# Mutations in an antibody Fv designed against a DUF1828 domain-containing protein

The target is a DUF1828 domain-containing protein from Lactobacillus crispatus.

Target sequence (residues cited without a prefix): MDVYSNSDSLLINRIFDSDDRTTYEMKFLDLNKEEIRVSYVKKEKRYTDEGYTLYLLSEKRKECRLDTLSPELYGALDKIAKKYGVTLINNELMIDKDSSENNIKHYEMANLLNCILAINSLIRFTDIFAHN

Starting Fv (heavy chain H: and light chain L:, each numbered sequentially): VH: DVQLQESGPSLVKPSQTLSLTCSVTGDSVSGLAWSWIRKFPGNRLEYMGYVLSSYHKKYNPSLKSRISITRDTSKNQYYLDLNSVTTEDTATYYCANNSLIYWGQGTLVTVSA VL: DIVLTQSPATLSVTPGNSVSLSCRASQSISNLLHWYQQKSHESPRLLIKAADERVSGIPSRFSGSGSGTDFTLSINSVETEDFGMYFCQQSLSDVYTFGGGTKLEIK

In silico complex, binder last:
């Protein structure tokens, strides 16, 4: 069942389902022009990007390691995540299924998606200004 | 401190699947990318690929559909499966973190009848 | 596919002398070139990251230089413990590639 609140979602495909997790592919593109993927971890009842957003950012910034992201950048990413109710821990973006405080309760996967898109857009924008 | 250790068979017959385990201590497998590398006789290194998650992984094109790298976060392990091996797959296999700073000791796998 | 070409394949040197090892990339890789040492029966050891940044604990006789397509690892006053294989590795692509290696051996 698609958890994006559509009974027949045209924008979300379940691409993997196991005892541990279900992975969804969404009709939205990341910095590599690839469809964005998120997983629902069944035991933890949470959605996660499994660390891919920060991994992709590290590759686009041509850094040798994820843990060398500047504290300023990491702090900015954490601030963005917080605005979407998303937690950034151990380079992973996560949102618990029941974490919404307002009327977006059934859209936690959508909040994670919007967070991922916001981060991808910010990086693209930063590269444009840093060019000079 | 991060430590990695390879385990698995040292001898595999041609056409079988080579399966190796990397056990990670001192860091969580989750949220980071983890690599497999091999060194052939003659000292040539080949990066085989990495796994970050079930659907965020990439493999060296030279291995095509023969390779699978998977992980088990509950055991803090990740795995290499290489299908349809030949004697040309005889090599020392290393697991390593994504930045290739922390390496296992390596395990020699010989493919012979 | 980013090809790294190392030269020479073998370098014979008397301890105390200085040497330079070359790595050339088939396309620009900025400064995303790293140098490893591998001695017999050991795992590779990172010496230099990002073309010129020596890793903590690596002796100061090792240094790296270059950017773009041409990179050099220099070893001033080679010591007997320095003999072994040296590899360059690129990280511009997340499917990494290694050079073919340079064997540093006693003359």
């Amino acid at each position: 069942m698609d958890v994006y609140s559509n009974s027949d979602s045209l924008l979300i495909n379940r691409i993997f389902d196991s005892d541990d997790r279900t992975t969804y592919e969404m009709k939205f593109l990341d910095l590599n022009k690839e469809e964005i993927r998120v997983s629902y971890v069944k035991k933890e009842k949470r959605y996660t990007d499994e660390g891919y957003t920060l991994y992709l950012l590290s590759e686009k910034r041509k850094e040798c390691r994820l843990d060398t992201l500047s504290p300023e950048l990491y702090g900015a990413l954490d601030k963005i995540a917080k605005k979407y109710g998303v937690t950034l821990i151990n380079n992973e973006l996560m949102i618990d299924k029941d974490s919404s405080e307002n009327n977006i309760k059934h859209y936690e996967m959508a909040n994670l998606l919007n967070c991922i898109l916001a981060i991808n857009s910010l990086i693209r924008f930063t590269d444009i200004f840093a060019h000079n | 401190d991060v430590q990695l250790q390879e385990s698995g068979p040292s001898l595999v017959k041609p056409s079988q699947t080579l399966s190796l385990t990397c056990s990670v201590t001192g860091d969580s497998v989750s949220g980071l990318a983890w690599s497999w590398i091999r060194k052939f006789p003659g000292n040539r290194l080949e990066y085989m690929g990495y796994v970050l998650s079930s659907y965020h992984k990439k493999y060296n094109p030279s291995l095509k559909s023969r390779i699978s790298i998977t992980r088990d976060t509950s055991k803090n392990q990740y795995y290499l499966d290489l299908n349809s091996v030949t004697t040309e797959d005889t090599a020392t296999y290393y697991c390593a973190n994504n930045s290739l700073i922390y390496w296992g000791q390596g395990t020699l796998v010989t493919v012979s009848a | 596919d980013i090809v790294l070409t190392q030269s020479p394949a073998t370098l014979s040197v008397t301890p105390g002398n200085s040497v330079s090892l070359s790595c050339r990339a088939s396309q620009s890789i900025s400064n995303l070139l790293h140098w490893y040492q591998q001695k017999s029966h050991e795992s590779p050891r990172l010496l230099i990251k990002a073309a010129d940044e020596r890793v903590s604990g690596i002796p100061s006789r090792f240094s790296g230089s270059g950017s773009g397509t041409d990179f050099t690892l220099s070893i001033n006053s080679v010591e007997t413990e320095d003999f072994g294989m040296y590899f360059c590795q690129q990280s511009l692509s997340d499917v990494y590639t290694f050079g073919g290696g340079t064997k540093l051996e006693i003359k």

All structures and binding outcomes here are computed predictions, with no measurements behind them.

## Round 1: L:Asn31Phe

The CDR-L1 mutation L:Asn31Phe gives a better predicted binder than the starting design. The asparagine has no steady contact with the target, whereas the phenylalanine packs against Cys64 and Arg65. The pose shifts, and Arg65 gains a salt bridge with L:Asp52 and a hydrogen bond to the backbone of L:Ala50. The framework residue H:Arg71 also forms a salt bridge with Glu50.

A broad aromatic ring is a good partner for an arginine side chain, and it may settle this target loop against the light chain. The mutant becomes the working design.

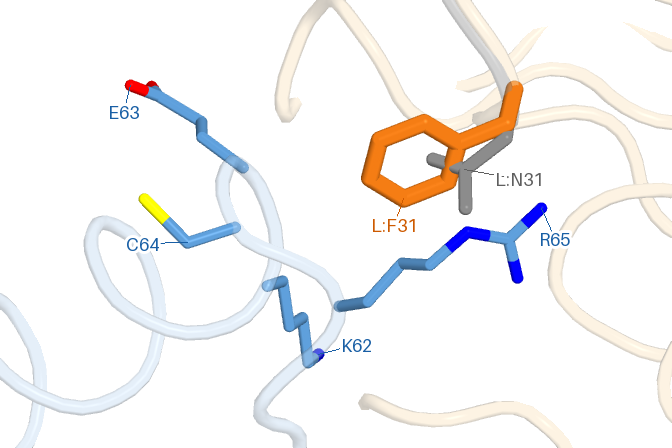
L:Asn31Phe beside Lys62, Glu63, Cys64 and Arg65, with the old binder laid onto the new pose and, as in all close-ups, the old side chain gray, the new one orange and target residues blue. The close-ups each come from a single predicted structure, whose polar contacts are dashed; the text goes by what most predictions agree on, which may be fewer bonds.

## Round 2: L:Phe31Leu

With L:Phe31Leu, the design scores far below the working design. The ring that lay against Cys64 and Arg65 is gone, and the complex can no longer be modelled with confidence. Leucine is also hydrophobic, but it is branched and has no flat face, which suggests that hydrophobicity alone is insufficient here. L:Phe31 stays.

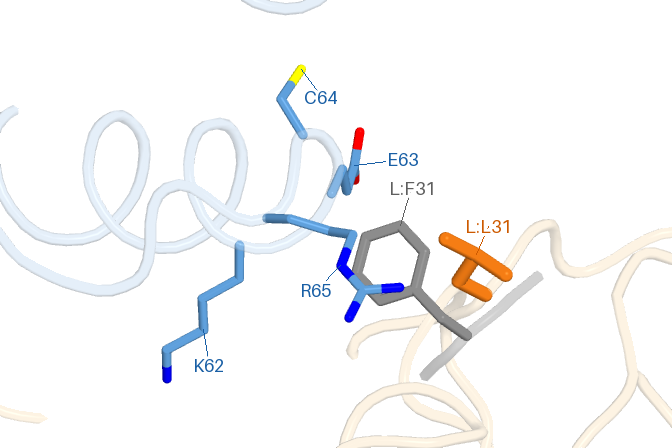
L:Phe31Leu with target residues Lys62, Glu63, Cys64 and Arg65.

## Round 3: H:Ala33Pro

H:Ala33Pro, in CDR-H1, yields a better predicted binder. Alanine and proline both pack on the target's Tyr55, so the differences appear elsewhere. H:Leu32 now rests on Asn91, H:Ser54 hydrogen-bonds to Glu50, and L:Leu32 recovers a contact with Lys62 seen in the starting design. L:Phe31 loses its contact with Cys64.

Proline restricts the backbone and may hold CDR-H1 in a shape that suits the target, while its ring offers a compact surface to the tyrosine. The mutation is carried forward.

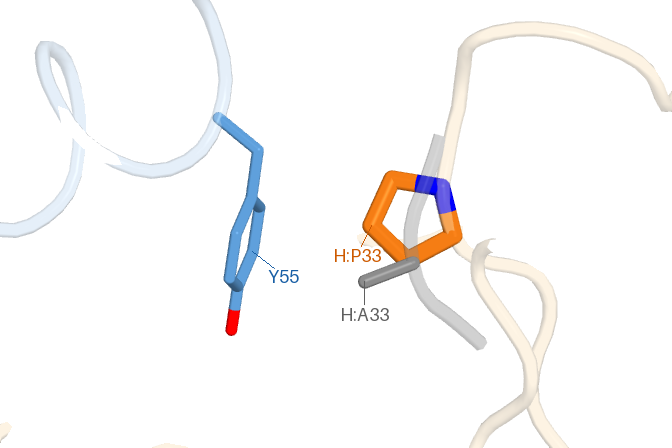
H:Ala33Pro with the target's Tyr55.

## Round 4: H:Leu32Pro

H:Leu32Pro, one position earlier in the loop, produces a much poorer predicted binder. The leucine packs on Asn91, and without it the prediction finds no reliable placement for the Fv. A second consecutive proline shortens the side chain, removes a backbone NH and may force CDR-H1 out of shape. The working design keeps H:Leu32.

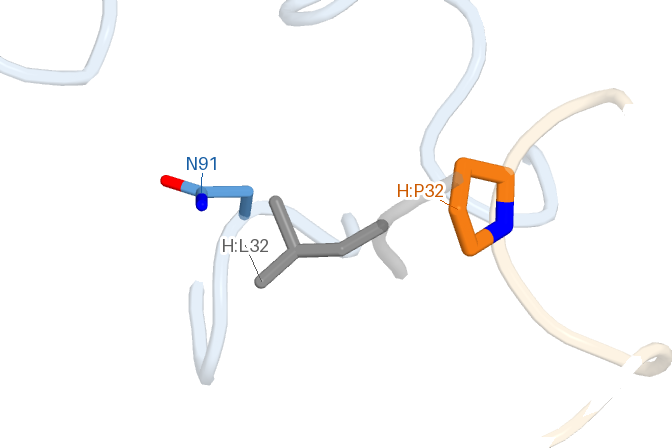
H:Leu32Pro with the target's Asn91.

## Round 5: H:Gly31Leu

The H:Gly31Leu variant scores far below the working design. This CDR-H1 glycine grazes Glu50, Gly51, Asn90, Asn91 and Glu92, and with leucine in its place the binding mode becomes uncertain. Such light contact with several neighbours may mean that there is little room for a side chain. The loop could also depend on backbone angles that glycine adopts most easily. H:Gly31 is retained.

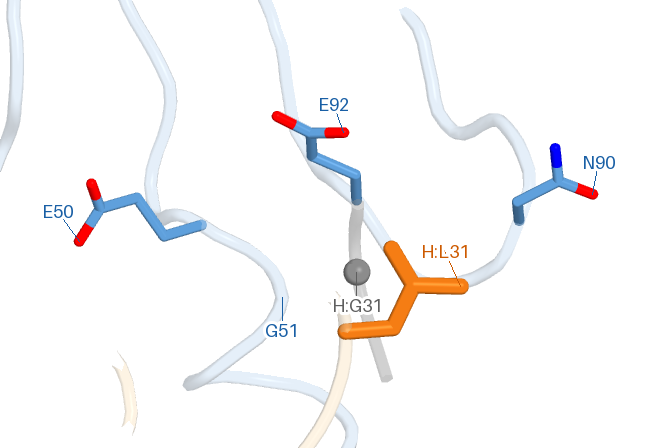
H:Gly31Leu with target residues Glu50, Gly51, Asn90 and Glu92.

## Round 6: L:Ser93Arg

Introducing L:Ser93Arg into CDR-L3 makes the Fv a much poorer predicted binder. The serine only brushes Lys62, and the arginine finds no lasting partner on the target. Nearby, the hydrogen bond between the L:Ser91 backbone and Lys62 disappears. A long, positively charged side chain plausibly disturbs the lysine's approach to the loop, through bulk or repulsion. The mutation is dropped.

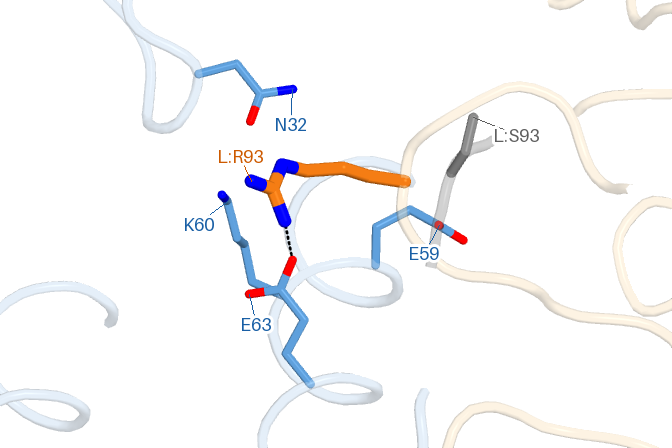
L:Ser93Arg with target residues Asn32, Glu59, Lys60 and Glu63, the old binder being laid onto the new pose.

## Round 7: L:Phe31Asn

L:Phe31Asn, which restores the starting residue, scores below the working design. At this stage the phenylalanine packs on Glu63 and Arg65, while the asparagine again makes no steady contact. The pose moves, Arg65 loses its bonds to L:Asp52 and the L:Ala50 backbone, and L:Leu32 comes away from Lys62.

This largely mirrors round 1. Since neither asparagine nor leucine matches phenylalanine, the ring appears to support the surrounding contacts with Arg65, and it remains in the working design.

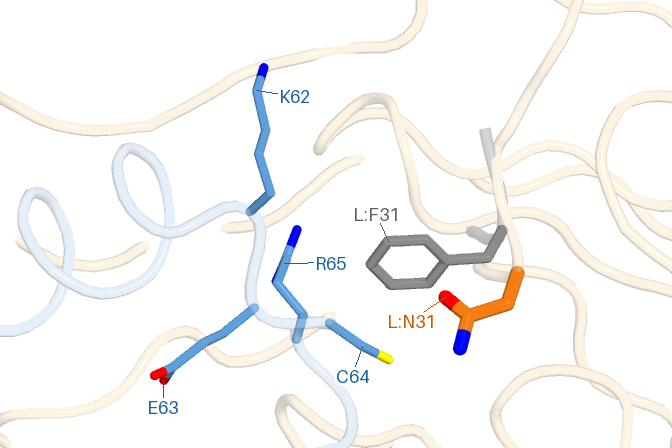
L:Phe31Asn with target residues Lys62, Glu63, Cys64 and Arg65.

## Round 8: H:Tyr55Phe and L:Asp94Glu

Together, H:Tyr55Phe in CDR-H2 and L:Asp94Glu in CDR-L3 give a better predicted binder. H:Tyr55 packs on Thr23, Arg37 and Glu50 and hydrogen-bonds to the backbones of Arg37 and Asp49. The phenylalanine gives up those bonds and the Glu50 contact, keeps Thr23 and Arg37, and reaches Met1 and Phe16. H:Ser54 also loses its hydrogen bonds to Glu50. On the light chain, glutamate behaves like aspartate, hydrogen-bonding to the target's Tyr55 while lying near the like charge of Glu59.

Losing the hydroxyl may let the ring sit against a more hydrophobic patch, and the longer glutamate may reach its partner more comfortably. Neither mutation is tested alone, so the gain belongs to the pair, and both enter the working design.

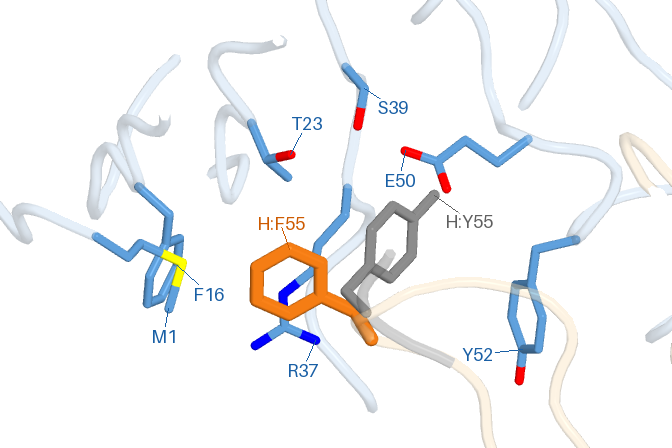
H:Tyr55Phe with target residues Met1, Phe16, Thr23, Arg37, Ser39, Glu50 and Tyr52.

## Round 9: H:Ser30Ala

H:Ser30Ala, in CDR-H1, results in a poorer predicted binder. The serine hydrogen-bonds to Glu92, whereas alanine makes only glancing contact with Asn90 and Glu92. The two side chains differ by just a hydroxyl, so the lost bond to the carboxylate is the likely cause. H:Ser30 is kept.

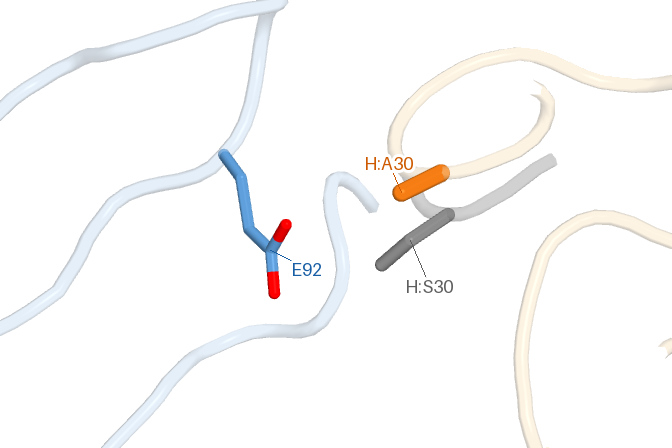
H:Ser30Ala with the target's Glu92.

## Round 10: H:Gly31Ser and H:Tyr50Gln

The combination of H:Gly31Ser and H:Tyr50Gln scores far below the working design. It adds a side chain where the glycine skims Glu50, Gly51 and the Asn90 to Glu92 stretch. It also removes a CDR-H2 tyrosine that both packs on and hydrogen-bonds to the target's Tyr55. No dependable model of the complex emerges.

Serine may crowd the site, as leucine seems to in round 5, and glutamine cannot supply aromatic packing. Either or both could be responsible, and neither is adopted.

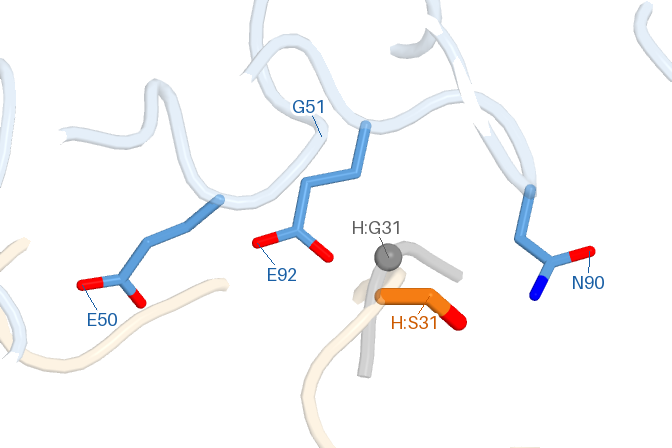
H:Gly31Ser with target residues Glu50, Gly51, Asn90 and Glu92.

## Round 11: H:Leu32His and L:Ser30Thr

With H:Leu32His and L:Ser30Thr, the design scores about level with the working design. The histidine trades leucine's packing on Asn91 for packing and a hydrogen bond with Asn90. The H:Gly31 backbone picks up a bond to Asn91, and H:Ser54 regains its bonds to Glu50. In CDR-L1, threonine makes the same faint contact with Glu63 as serine.

The added hydrogen bonds bring no net predicted gain, perhaps because these polar groups are similarly well satisfied by water. The working design is unchanged.

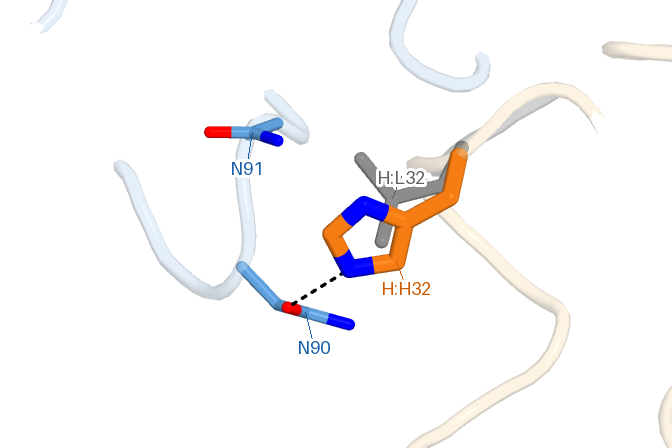
H:Leu32His with target residues Asn90 and Asn91.

## Round 12: H:Ser53Tyr

A much poorer predicted binder follows from H:Ser53Tyr in CDR-H2. The small serine packs against Glu50, and the tyrosine variant has no well-defined position on the target. The ring is probably too large for this spot, and it might also disturb the salt bridge between Glu50 and H:Arg71. The serine remains.

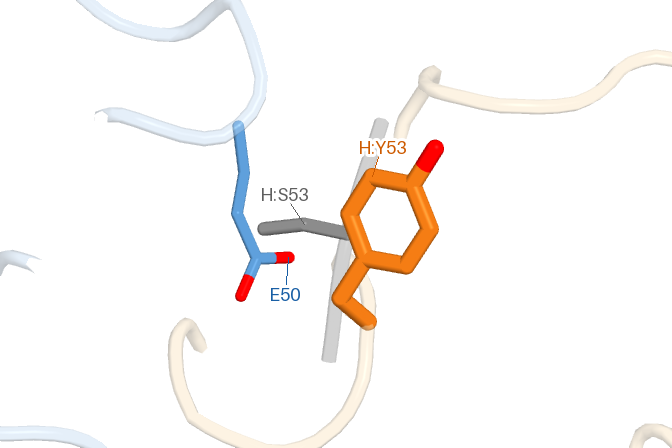
H:Ser53Tyr with the target's Glu50.

## Round 13: L:Leu32His

The CDR-L1 mutation L:Leu32His scores below the working design. Leucine packs on Lys62, while histidine makes only marginal contact with Lys62 and Glu63. The pose shifts, breaking the salt bridges from L:Asp52 and L:Glu53 to Arg65 and separating L:Leu92 from Glu63. Restored hydrogen bonds between H:Ser54 and Glu50 do not make up the difference.

The aliphatic stem of a lysine likely suits leucine better than a polar ring, and L:Leu32 stays.

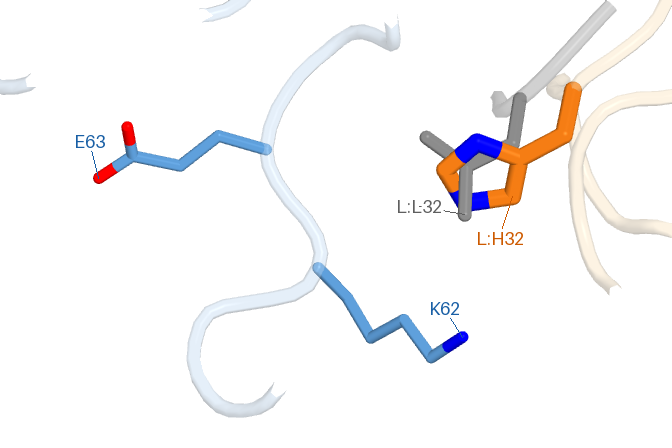
L:Leu32His with target residues Lys62 and Glu63.

## Round 14: H:Pro33Val

H:Pro33Val makes a much poorer predicted binder. Valine packs on the target's Tyr55 just as proline and alanine do, so the contacts do not explain the drop. Its branched side chain may fit less well, or the loop may miss proline's constraint. The mutation is not kept.

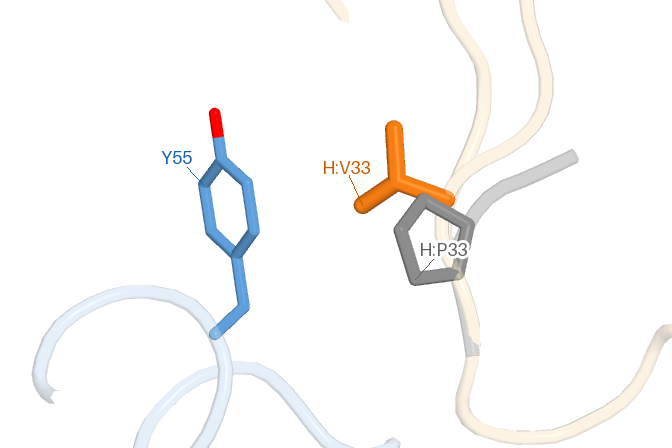
H:Pro33Val with the target's Tyr55.

## Final design

The best design overall is the one from round 8, which carries H:Ala33Pro, H:Tyr55Phe, L:Asn31Phe and L:Asp94Glu. It is a far better predicted binder than the starting Fv, and its interface is modelled with confidence.

Final sequence: VH: DVQLQESGPSLVKPSQTLSLTCSVTGDSVSGLPWSWIRKFPGNRLEYMGYVLSSFHKKYNPSLKSRISITRDTSKNQYYLDLNSVTTEDTATYYCANNSLIYWGQGTLVTVSA VL: DIVLTQSPATLSVTPGNSVSLSCRASQSISFLLHWYQQKSHESPRLLIKAADERVSGIPSRFSGSGSGTDFTLSINSVETEDFGMYFCQQSLSEVYTFGGGTKLEIK

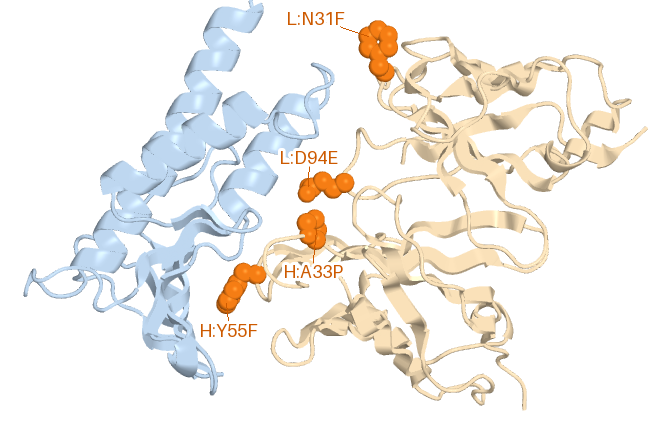
The whole final complex, with the target pale blue, the binder pale orange and side chains that differ from the start shown as orange spheres.

## What the predictions favor against this target

Around the target's Tyr55 and Tyr52, the predictions favor compact, rigid H:Pro33, supported by packing from H:Tyr50, H:Leu52 and H:His56. They also favor the pairing of H:Phe55, against Met1, Phe16, Thr23 and Arg37, with L:Glu94, which hydrogen-bonds to Tyr55.

Along Lys62 to Arg65, the preferred arrangement is an aromatic ring at L:31, an aliphatic side chain at L:32, and the acidic L:Asp52 and L:Glu53 facing Arg65. Near Glu50 and Asn90 to Glu92, small residues fare best: a hydroxyl at H:30, glycine at H:31 and serine at H:53. H:32 appears to accept leucine or histidine.

The changes to avoid are bulk at H:31 or H:53, proline at H:32, valine at H:33, arginine at L:93, histidine at L:32 and loss of the ring at L:31. Extra hydrogen bonds alone are no guarantee of better predicted binding.